# Editing a minibinder against a chagasin domain protein

The target is a bacterial proteinase inhibitor I42 chagasin domain-containing protein.

Target sequence: MAEINPIVVMGVAGKVVDLPVAQGPATGYSWVLDLPPGVVRVEDAPAKQSDSEKLLGASASGAMRVVAPKGNYRLTARLVRPWEPDNPATTMLIDLVIG

Starting binder sequence: SRRFLEFRFRFRDRRGRTIIIEARRFYIDGDPKVYKYIVRVRYEDDDRERPIIIMINADSEREAFALFLRGLRRYLRRQ

This is the structural model for those sequences.
């Protein structure tokens, strides 16, 4: 069991919540996000970059984002090579607390 | 060390035990609307600490702290 203490992410029902997970295409690894019922993934945050000019409060580049009703959820993010999904390099547990 | 604020507070669980919370709030570089709290939680009569990392998206410092307090209370109450 390579499980460690989860990261707690807090948000508001019906509002988009950035997760502390973002894709990095240069490594051969990809994050895979396992979502429980009720938690819906939406479009990732825009990549941080100069021509888009940082809109005030823009999210970090490429953050994965979700929306969910009020409740508590456990999300799992696994950093995997696409051809070896059963052998993650890292597993991140996220406790999502939506009020 | 210099880019955080410290908070210390207590609340009682349903059984009357006092929970001591020491929290530090940090800002995430490049994203002024993301707040990171590093929290150490223990019962007053117990030396073991539980570390918790909390990430919050909010439009202001005041909103972030309100979400932090409400969310932490719900999270710790498990029952």
């Amino acid at each position: 069991m390579a499980e460690i203490n989860p990261i707690v992410v807090m948000g508001v029902a019906g509002k988009v919540v950035d997760l502390p997970v973002a894709q990095g295409p240069a490594t051969g690894y990809s994050w895979v996000l396992d979502l429980p019922p009720g938690v819906v993934r939406v479009e990732d945050a825009p990549a941080k970059q100069s021509d888009s000019e940082k809109l005030l409060g823009a999210s970090a580049s490429g953050a994965m984002r979700v929306v969910a009703p009020k409740g508590n959820y456990r999300l799992t993010a696994r950093l995997v090579r696409p051809w070896e999904p059963d052998n993650p390099a890292t597993t991140m547990l996220i406790d999502l607390v939506i009020g | 060390s210099r880019r955080f604020l410290e908070f210390r507070f207590r609340f009682r669980d349903r059984r009357g035990r006092t929970i001591i919370i020491e929290a530090r709030r940090f800002y995430i570089d490049g994203d002024p609307k993301v707040y990171k709290y590093i929290v150490r939680v223990r019962y007053e009569d117990d030396d073991r600490e539980r570390p918790i990392i909390i990430m919050i998206n909010a439009d202001s410092e005041r909103e972030a702290f309100a979400l932090f307090l409400r969310g932490l209370r719900r999270y710790l109450r498990r029952q």

Every structure and binding outcome here is a computational prediction, and none has been measured.

## Gly71Leu

Problem: The starting binder is the first baseline. Its helix residue Gly71 only grazes target Met10 and Val97. What happens with leucine there?

Solution: The edit is computed to be unfavorable, and no reliable complex emerges. The helix may lie too close to the target to admit a large side chain.

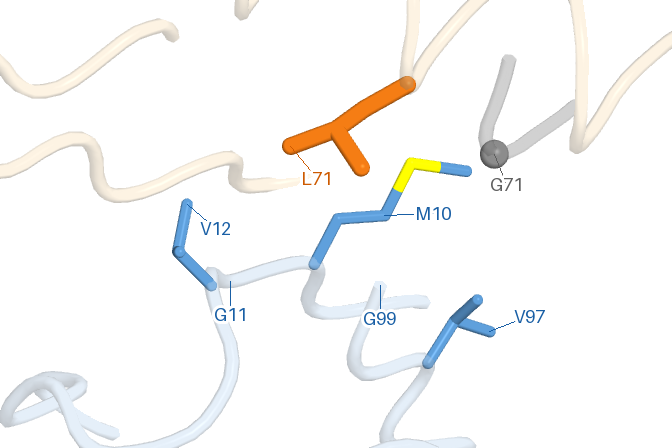
Gly71Leu near target Met10, Val12 and Val97, with the old side chain gray, the new one orange and target residues blue. In every panel, a dashed line is a polar contact in that particular model; the text follows the consensus of the predictions, so the two can differ.

## Lys36Trp and Ile53Leu

Problem: Binder Lys36 has no lasting target contact, while Ile53, on the fourth strand, forms a backbone hydrogen bond with target Val8. How do tryptophan and leucine fare?

Solution: The pair is computed to be favorable and becomes the baseline. Leu53 keeps the backbone bond and packs against target Ile7, while Trp36 brushes Ile7 and Pro20. Binder Met55 also gains packing with target Val9, Asp18 and Leu19. Broader hydrophobic contact probably helps, though neither edit can be credited alone.

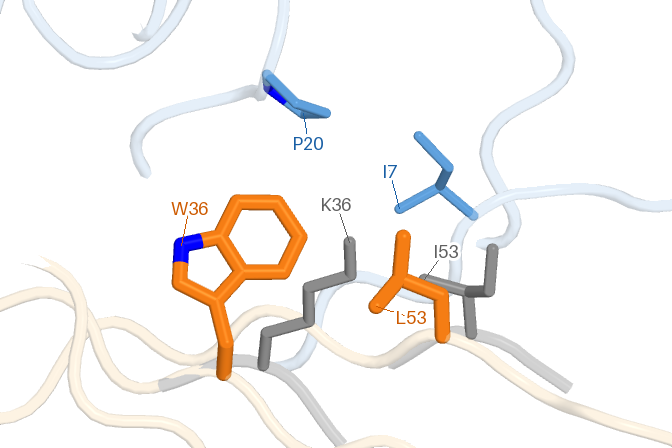
Ile53Leu and Lys36Trp with target Ile7 and Pro20.

## Leu53Ile and Gly71Ala

Problem: Binder Leu53 rests on target Ile7 and bonds to the Val8 backbone, while Gly71 skims Met10 and Val97. What follows from restoring isoleucine and adding a methyl group at 71?

Solution: This candidate is computed to be strongly unfavorable. Ile53 keeps the same contacts and Ala71 packs against target Met10, but the binder shifts. Despite new contacts with target Lys15 and Val97, binder Ile52, Ile54 and Leu67 lose their packing. Crowding at 71 is plausible, although the edits are not separated.

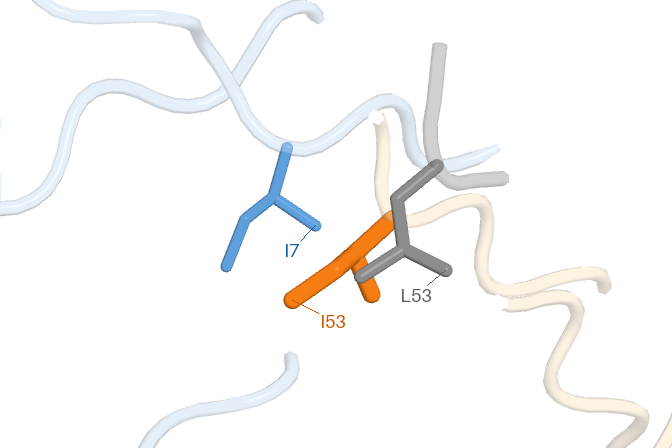
Leu53Ile beside target Ile7.

## Gly71Leu with Trp36 and Leu53 present

Problem: Binder Gly71 still lies lightly against target Met10 and Val97. How does leucine alone do on this baseline?

Solution: It is computed to be strongly unfavorable. Leu71 reaches target Val8 and Met10, but the pose moves and the helix loses contacts with target Val12, Ile98 and Val8. Glycine's lack of a side chain probably lets the helix settle close.

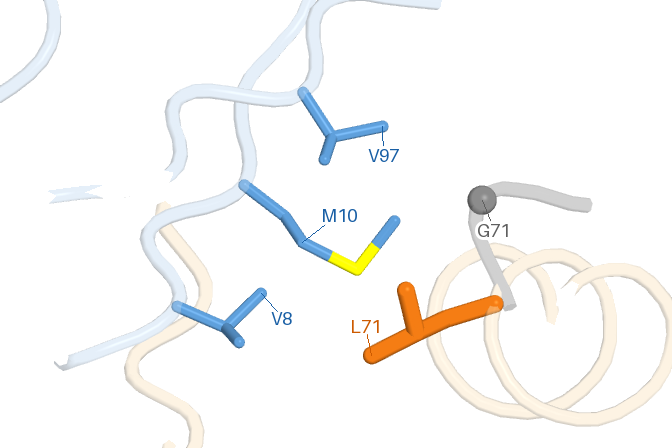
Gly71Leu with target Val8, Met10 and Val97.

## Ile54Phe

Problem: Binder Ile54 packs against target Val8 and Met10. What does an aromatic ring do here?

Solution: The edit is computed to be highly unfavorable, leaving no dependable pose. Phenylalanine is also hydrophobic, so the likely trouble is its bulk and rigid shape.

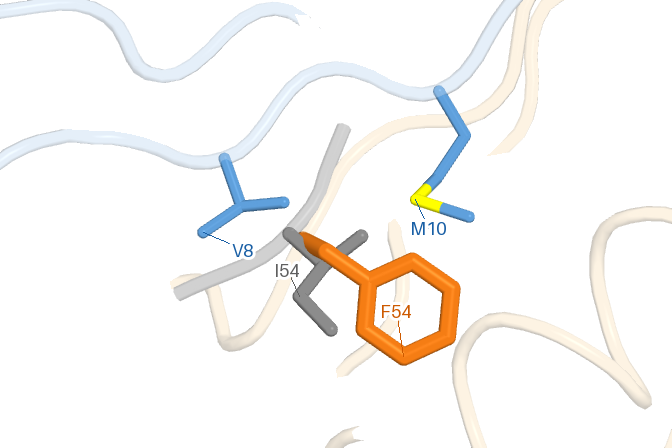
Ile54Phe with target Val8 and Met10.

## Phe68Ala and Leu72Glu

Problem: Binder helix residues Phe68 and Leu72 each just reach target Met10. Can they become alanine and glutamate?

Solution: Together the edits are computed to be strongly unfavorable, and the binder finds no convincing placement. Shrinking one hydrophobic residue and charging the other may disrupt the surroundings of Met10 or the binder's own core.

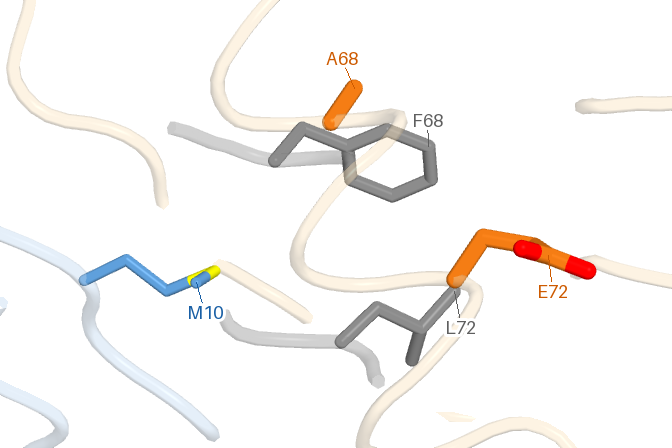
Phe68Ala and Leu72Glu near target Met10.

## Asp31Arg, Ile56Tyr and Arg78Val

Problem: Binder Asp31 sits near the like-charged target Asp18, Ile56 packs against Met10, and Arg78 against Asn72. What is the net effect of a charge reversal, a larger ring and a shorter side chain?

Solution: The combination is computed to be strongly unfavorable, with no trustworthy pose. Tyrosine might crowd target Met10, but this candidate cannot single out a cause.

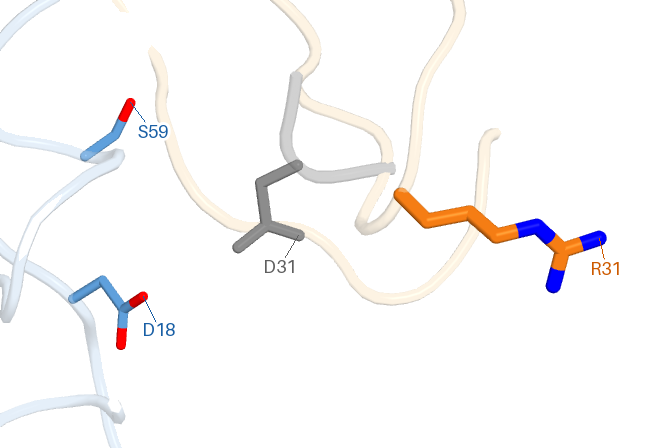
Asp31Arg near target Asp18 and Ser59, with the variant laid onto the earlier design's pose.

## Asp31Arg

Problem: Binder loop residue Asp31 still faces the negative charge of target Asp18. What does arginine do by itself?

Solution: Alone, it is computed to be favorable, and the baseline takes it up. Arg31 forms a salt bridge with target Asp18, and binder Arg74 gains a hydrogen bond to target Asn72. Turning repulsion into attraction is the likely benefit, which points to the other edits as the previous candidate's problem.

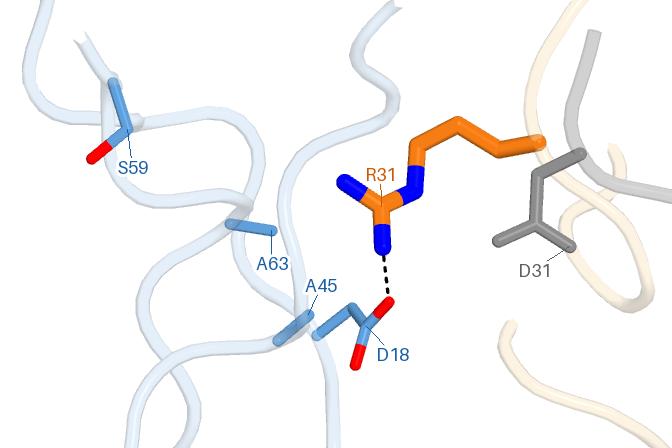
Asp31Arg with target Asp18, Ala45, Ser59 and Ala63.

## Pro51Gln and Tyr75Phe

Problem: Binder Pro51 grazes target Asn5. Tyr75 packs against target Val8, Asp95 and Val97 and hydrogen bonds to Asp95. What comes of replacing the proline and removing the hydroxyl?

Solution: The result is computed to be strongly unfavorable. Gln51 makes no lasting contact. Phe75 still meets target Val8 and Asp95, but loses the Val97 packing and the hydrogen bond. The missing hydroxyl is a reasonable suspect, though proline may also help shape the strand.

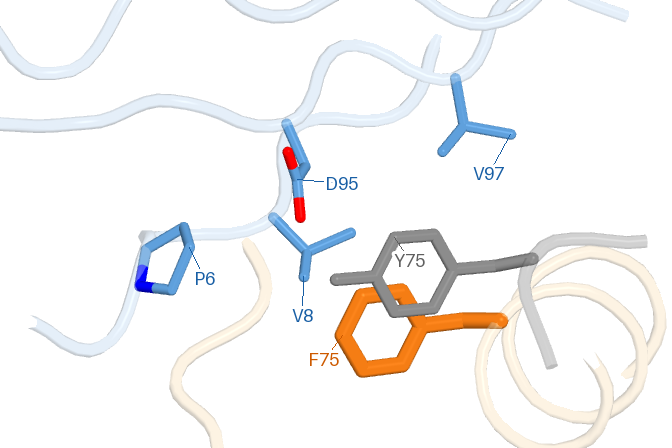
Tyr75Phe with target Pro6, Val8, Asp95 and Val97.

## Ile54Ala and Ile56Val

Problem: Binder Ile54 covers target Val8 and Met10, and Ile56 also meets Met10. What if both get smaller?

Solution: The pair is computed to be about neutral, so the baseline stays. Ala54 has only faint contact, while Val56 still packs against target Met10. Binder Trp36, Phe68 and Arg74 gain packing with target Pro20, Met10 and Val97 respectively, perhaps compensating. Position 54 seems to tolerate shrinking better than growing.

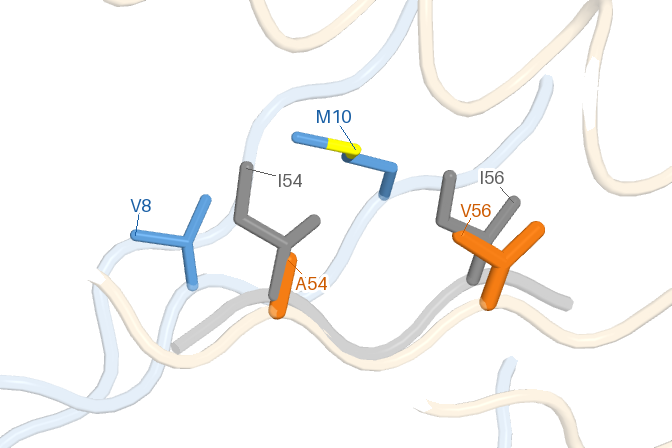
Ile54Ala and Ile56Val with target Val8 and Met10.

## Leu72Arg

Problem: Binder Leu72 makes only marginal contact with target Met10. How does arginine behave in its place?

Solution: The edit is computed to be highly unfavorable. Arg72 finds no steady partner and the binder moves, picking up target Glu53, Val12 and Lys15 but losing Ile52's packing on target Val8 and hydrogen bonds to target Ile98 and Asp95. Both charges tried at 72 accompany large setbacks, suggesting that leucine supports the helix's position.

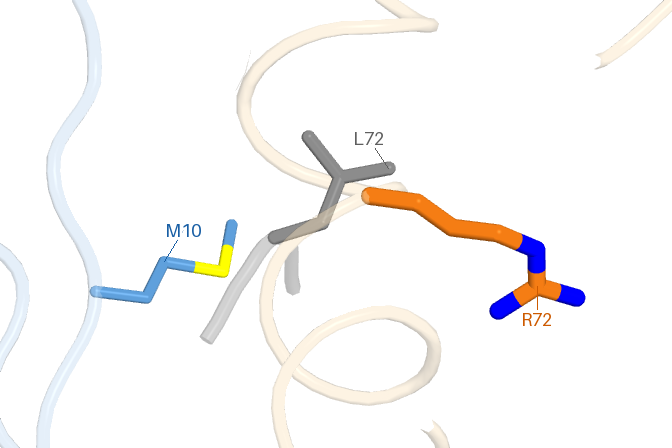
Leu72Arg near target Met10.

## Phe4Asn, Asp47Arg and Ile56Val

Problem: Binder loop residues Phe4 and Asp47 have no persistent target contacts, while Ile56 packs against target Met10. What do these edits do together?

Solution: They are computed to be favorable, and all enter the baseline. Val56 keeps the Met10 packing, and neither Asn4 nor Arg47 engages the target steadily. The contacts do not explain the gain.

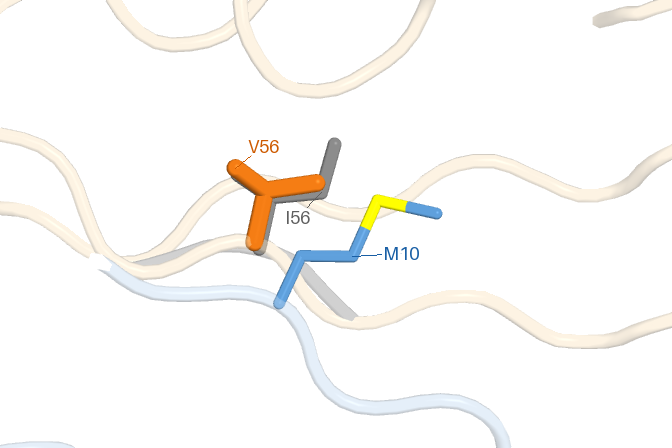
Ile56Val beside target Met10.

## Asp29Glu and Asn57Val

Problem: Binder Asp29 has no steady target partner. Asn57 pairs backbones with target Met10, packs against Val17 and Asp18, and hydrogen bonds to the Asp18 backbone. How do glutamate and valine compare?

Solution: The change is computed to be roughly neutral and is not kept. Glu29 brushes target Asp51. Val57 loses the bond to target Asp18 but preserves the pairing and packing, so that bond appears dispensable here.

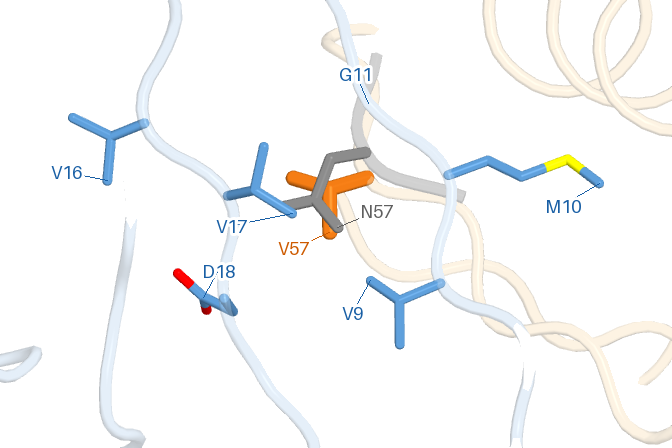
Asn57Val with target Met10, Val17 and Asp18.

## Arg50Met

Problem: Binder Arg50 skims target Asn5. Does swapping it for uncharged methionine matter?

Solution: The edit is computed to be essentially neutral, leaving the baseline in place. Met50 has no lasting target contact, suggesting that this end of the strand depends little on the arginine.

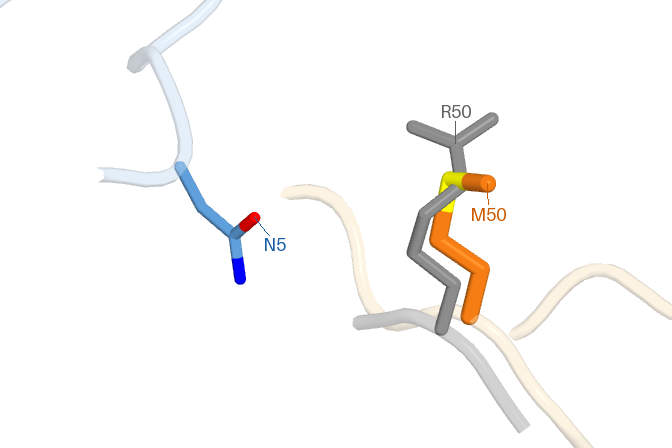
Arg50Met near target Asn5.

## Ile52Thr, Phe68Tyr and Arg78Gln

Problem: Binder Ile52 packs against target Val8, while Phe68 grazes Met10 and Arg78 grazes Asn72. What happens with an uncharged polar residue at each site?

Solution: This candidate is computed to be strongly unfavorable. Thr52 and Tyr68 lose steady contact, and Gln78 only brushes target Asp95. Binder Glu63 gains a salt bridge with target Lys15, but Tyr75 loses its bond to target Asp95. Reduced hydrophobic cover over Val8 and Met10 may contribute.

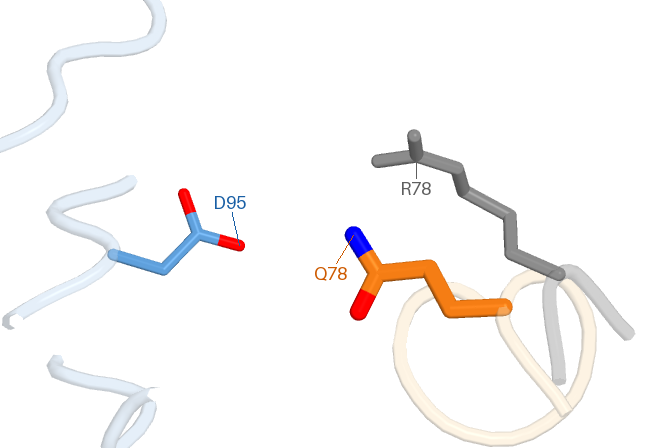
Arg78Gln near target Asp95, with the old binder laid onto the new pose.

## Val56Tyr

Problem: Binder Val56 lies against target Met10. What does tyrosine do as the only edit?

Solution: It is computed to be strongly unfavorable, and no reliable complex forms. Isoleucine and valine both fit, so the ring is probably too large. This could also account for the earlier candidate carrying Tyr56.

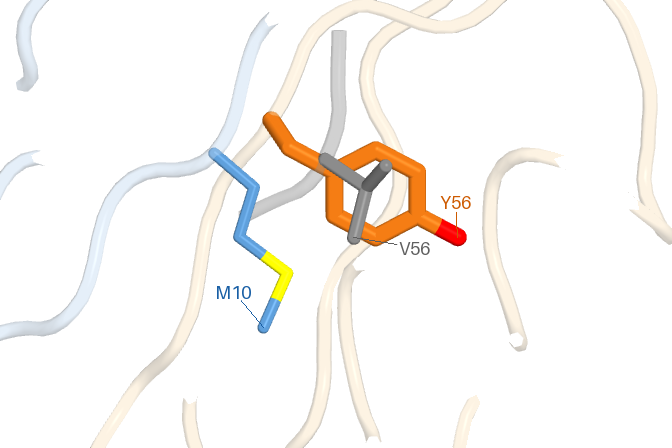
Val56Tyr beside target Met10.

## Ile52Asn, Arg74Lys and Tyr75Leu

Problem: Binder Ile52 packs against target Val8. Arg74 hydrogen bonds to target Asn72 and the Ile98 backbone, while Tyr75 packs against Val8 and Asp95 and bonds to the latter. How do their replacements fare?

Solution: The set is computed to be highly unfavorable. Asn52 grazes target Asn5, Lys74 packs against Asp95 and Val97 without the old bonds, and Leu75 loses steady contact. The binder shifts, gaining target Pro6 and Pro20 while Ile54 leaves target Met10. With so much lost together, no single edit can be blamed.

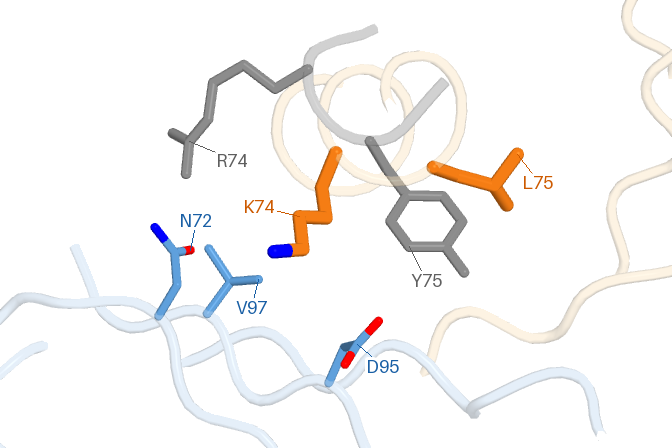
Arg74Lys and Tyr75Leu with target Asn72, Asp95 and Val97, with the old binder laid onto the new pose.

## Glu63Gln and Arg74Met

Problem: Binder Glu63 lightly contacts target Val12, and Arg74 bonds to target Asn72 and the Ile98 backbone. What follows when both lose their charge?

Solution: The pair is computed to be strongly unfavorable. Gln63 has no steady contact, and Met74 packs against target Val97 but cannot supply arginine's hydrogen bonds. Their loss is the likelier cause, though Gln63 may contribute.

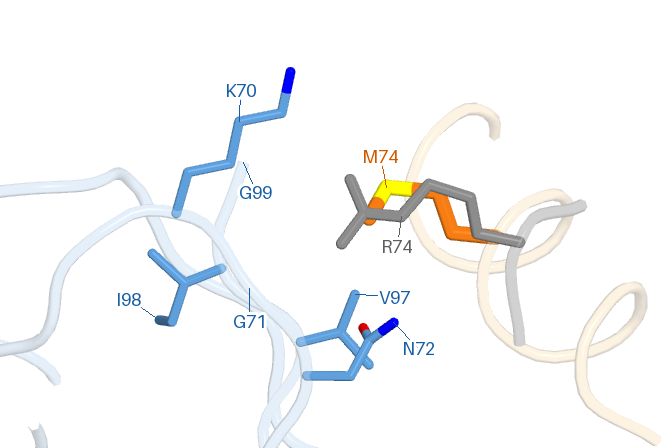
Arg74Met with target Asn72, Val97 and Ile98.

## What this target wants from a binder

The best design carries Phe4Asn, Asp31Arg, Lys36Trp, Asp47Arg, Ile53Leu and Ile56Val. It is computed to be much more favorable than the start, with a confidently predicted interface.

Final binder sequence: SRRNLEFRFRFRDRRGRTIIIEARRFYIDGRPKVYWYIVRVRYEDDRRERPILIMVNADSEREAFALFLRGLRRYLRRQ

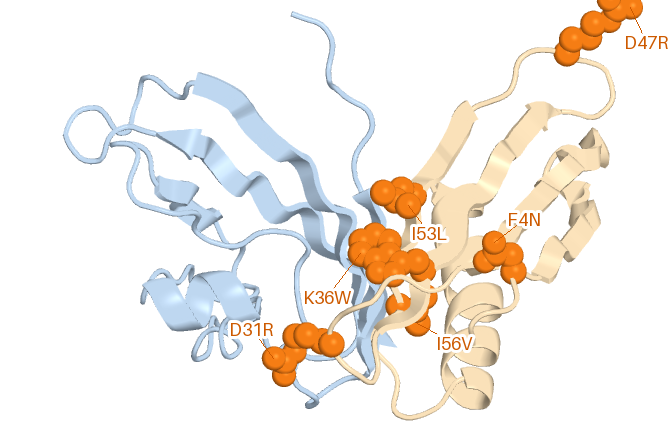
The whole final complex, with the target pale blue, the binder pale orange and side chains that differ from the start as orange spheres.

The predictions favor a binder strand that pairs with the backbone of target Val8 and Met10 through Leu53, Met55 and Asn57. Aliphatic side chains of modest size at binder positions 52, 54 and 56 cover those same target residues, while Met55 reaches across to target Val9, Asp18, Leu19 and Pro20.

On the binder helix, they favor glycine at 71, hydrophobic Phe68 and Leu72, and Leu67 against target Val12. Arg74 supplies hydrogen bonds to target Asn72 and Ile98, and Tyr75 to target Asp95, although those two positions were changed only alongside others. In the loops, arginine at 31 complements target Asp18, and binder Asp59 pairs with target Lys15.

The predictions argue against added bulk at binder position 71, aromatic rings at 54 or 56, charge at 72 and an acid facing target Asp18. Less directly, they discourage polar residues at 52 and the loss of hydrogen bonds at 74 and 75.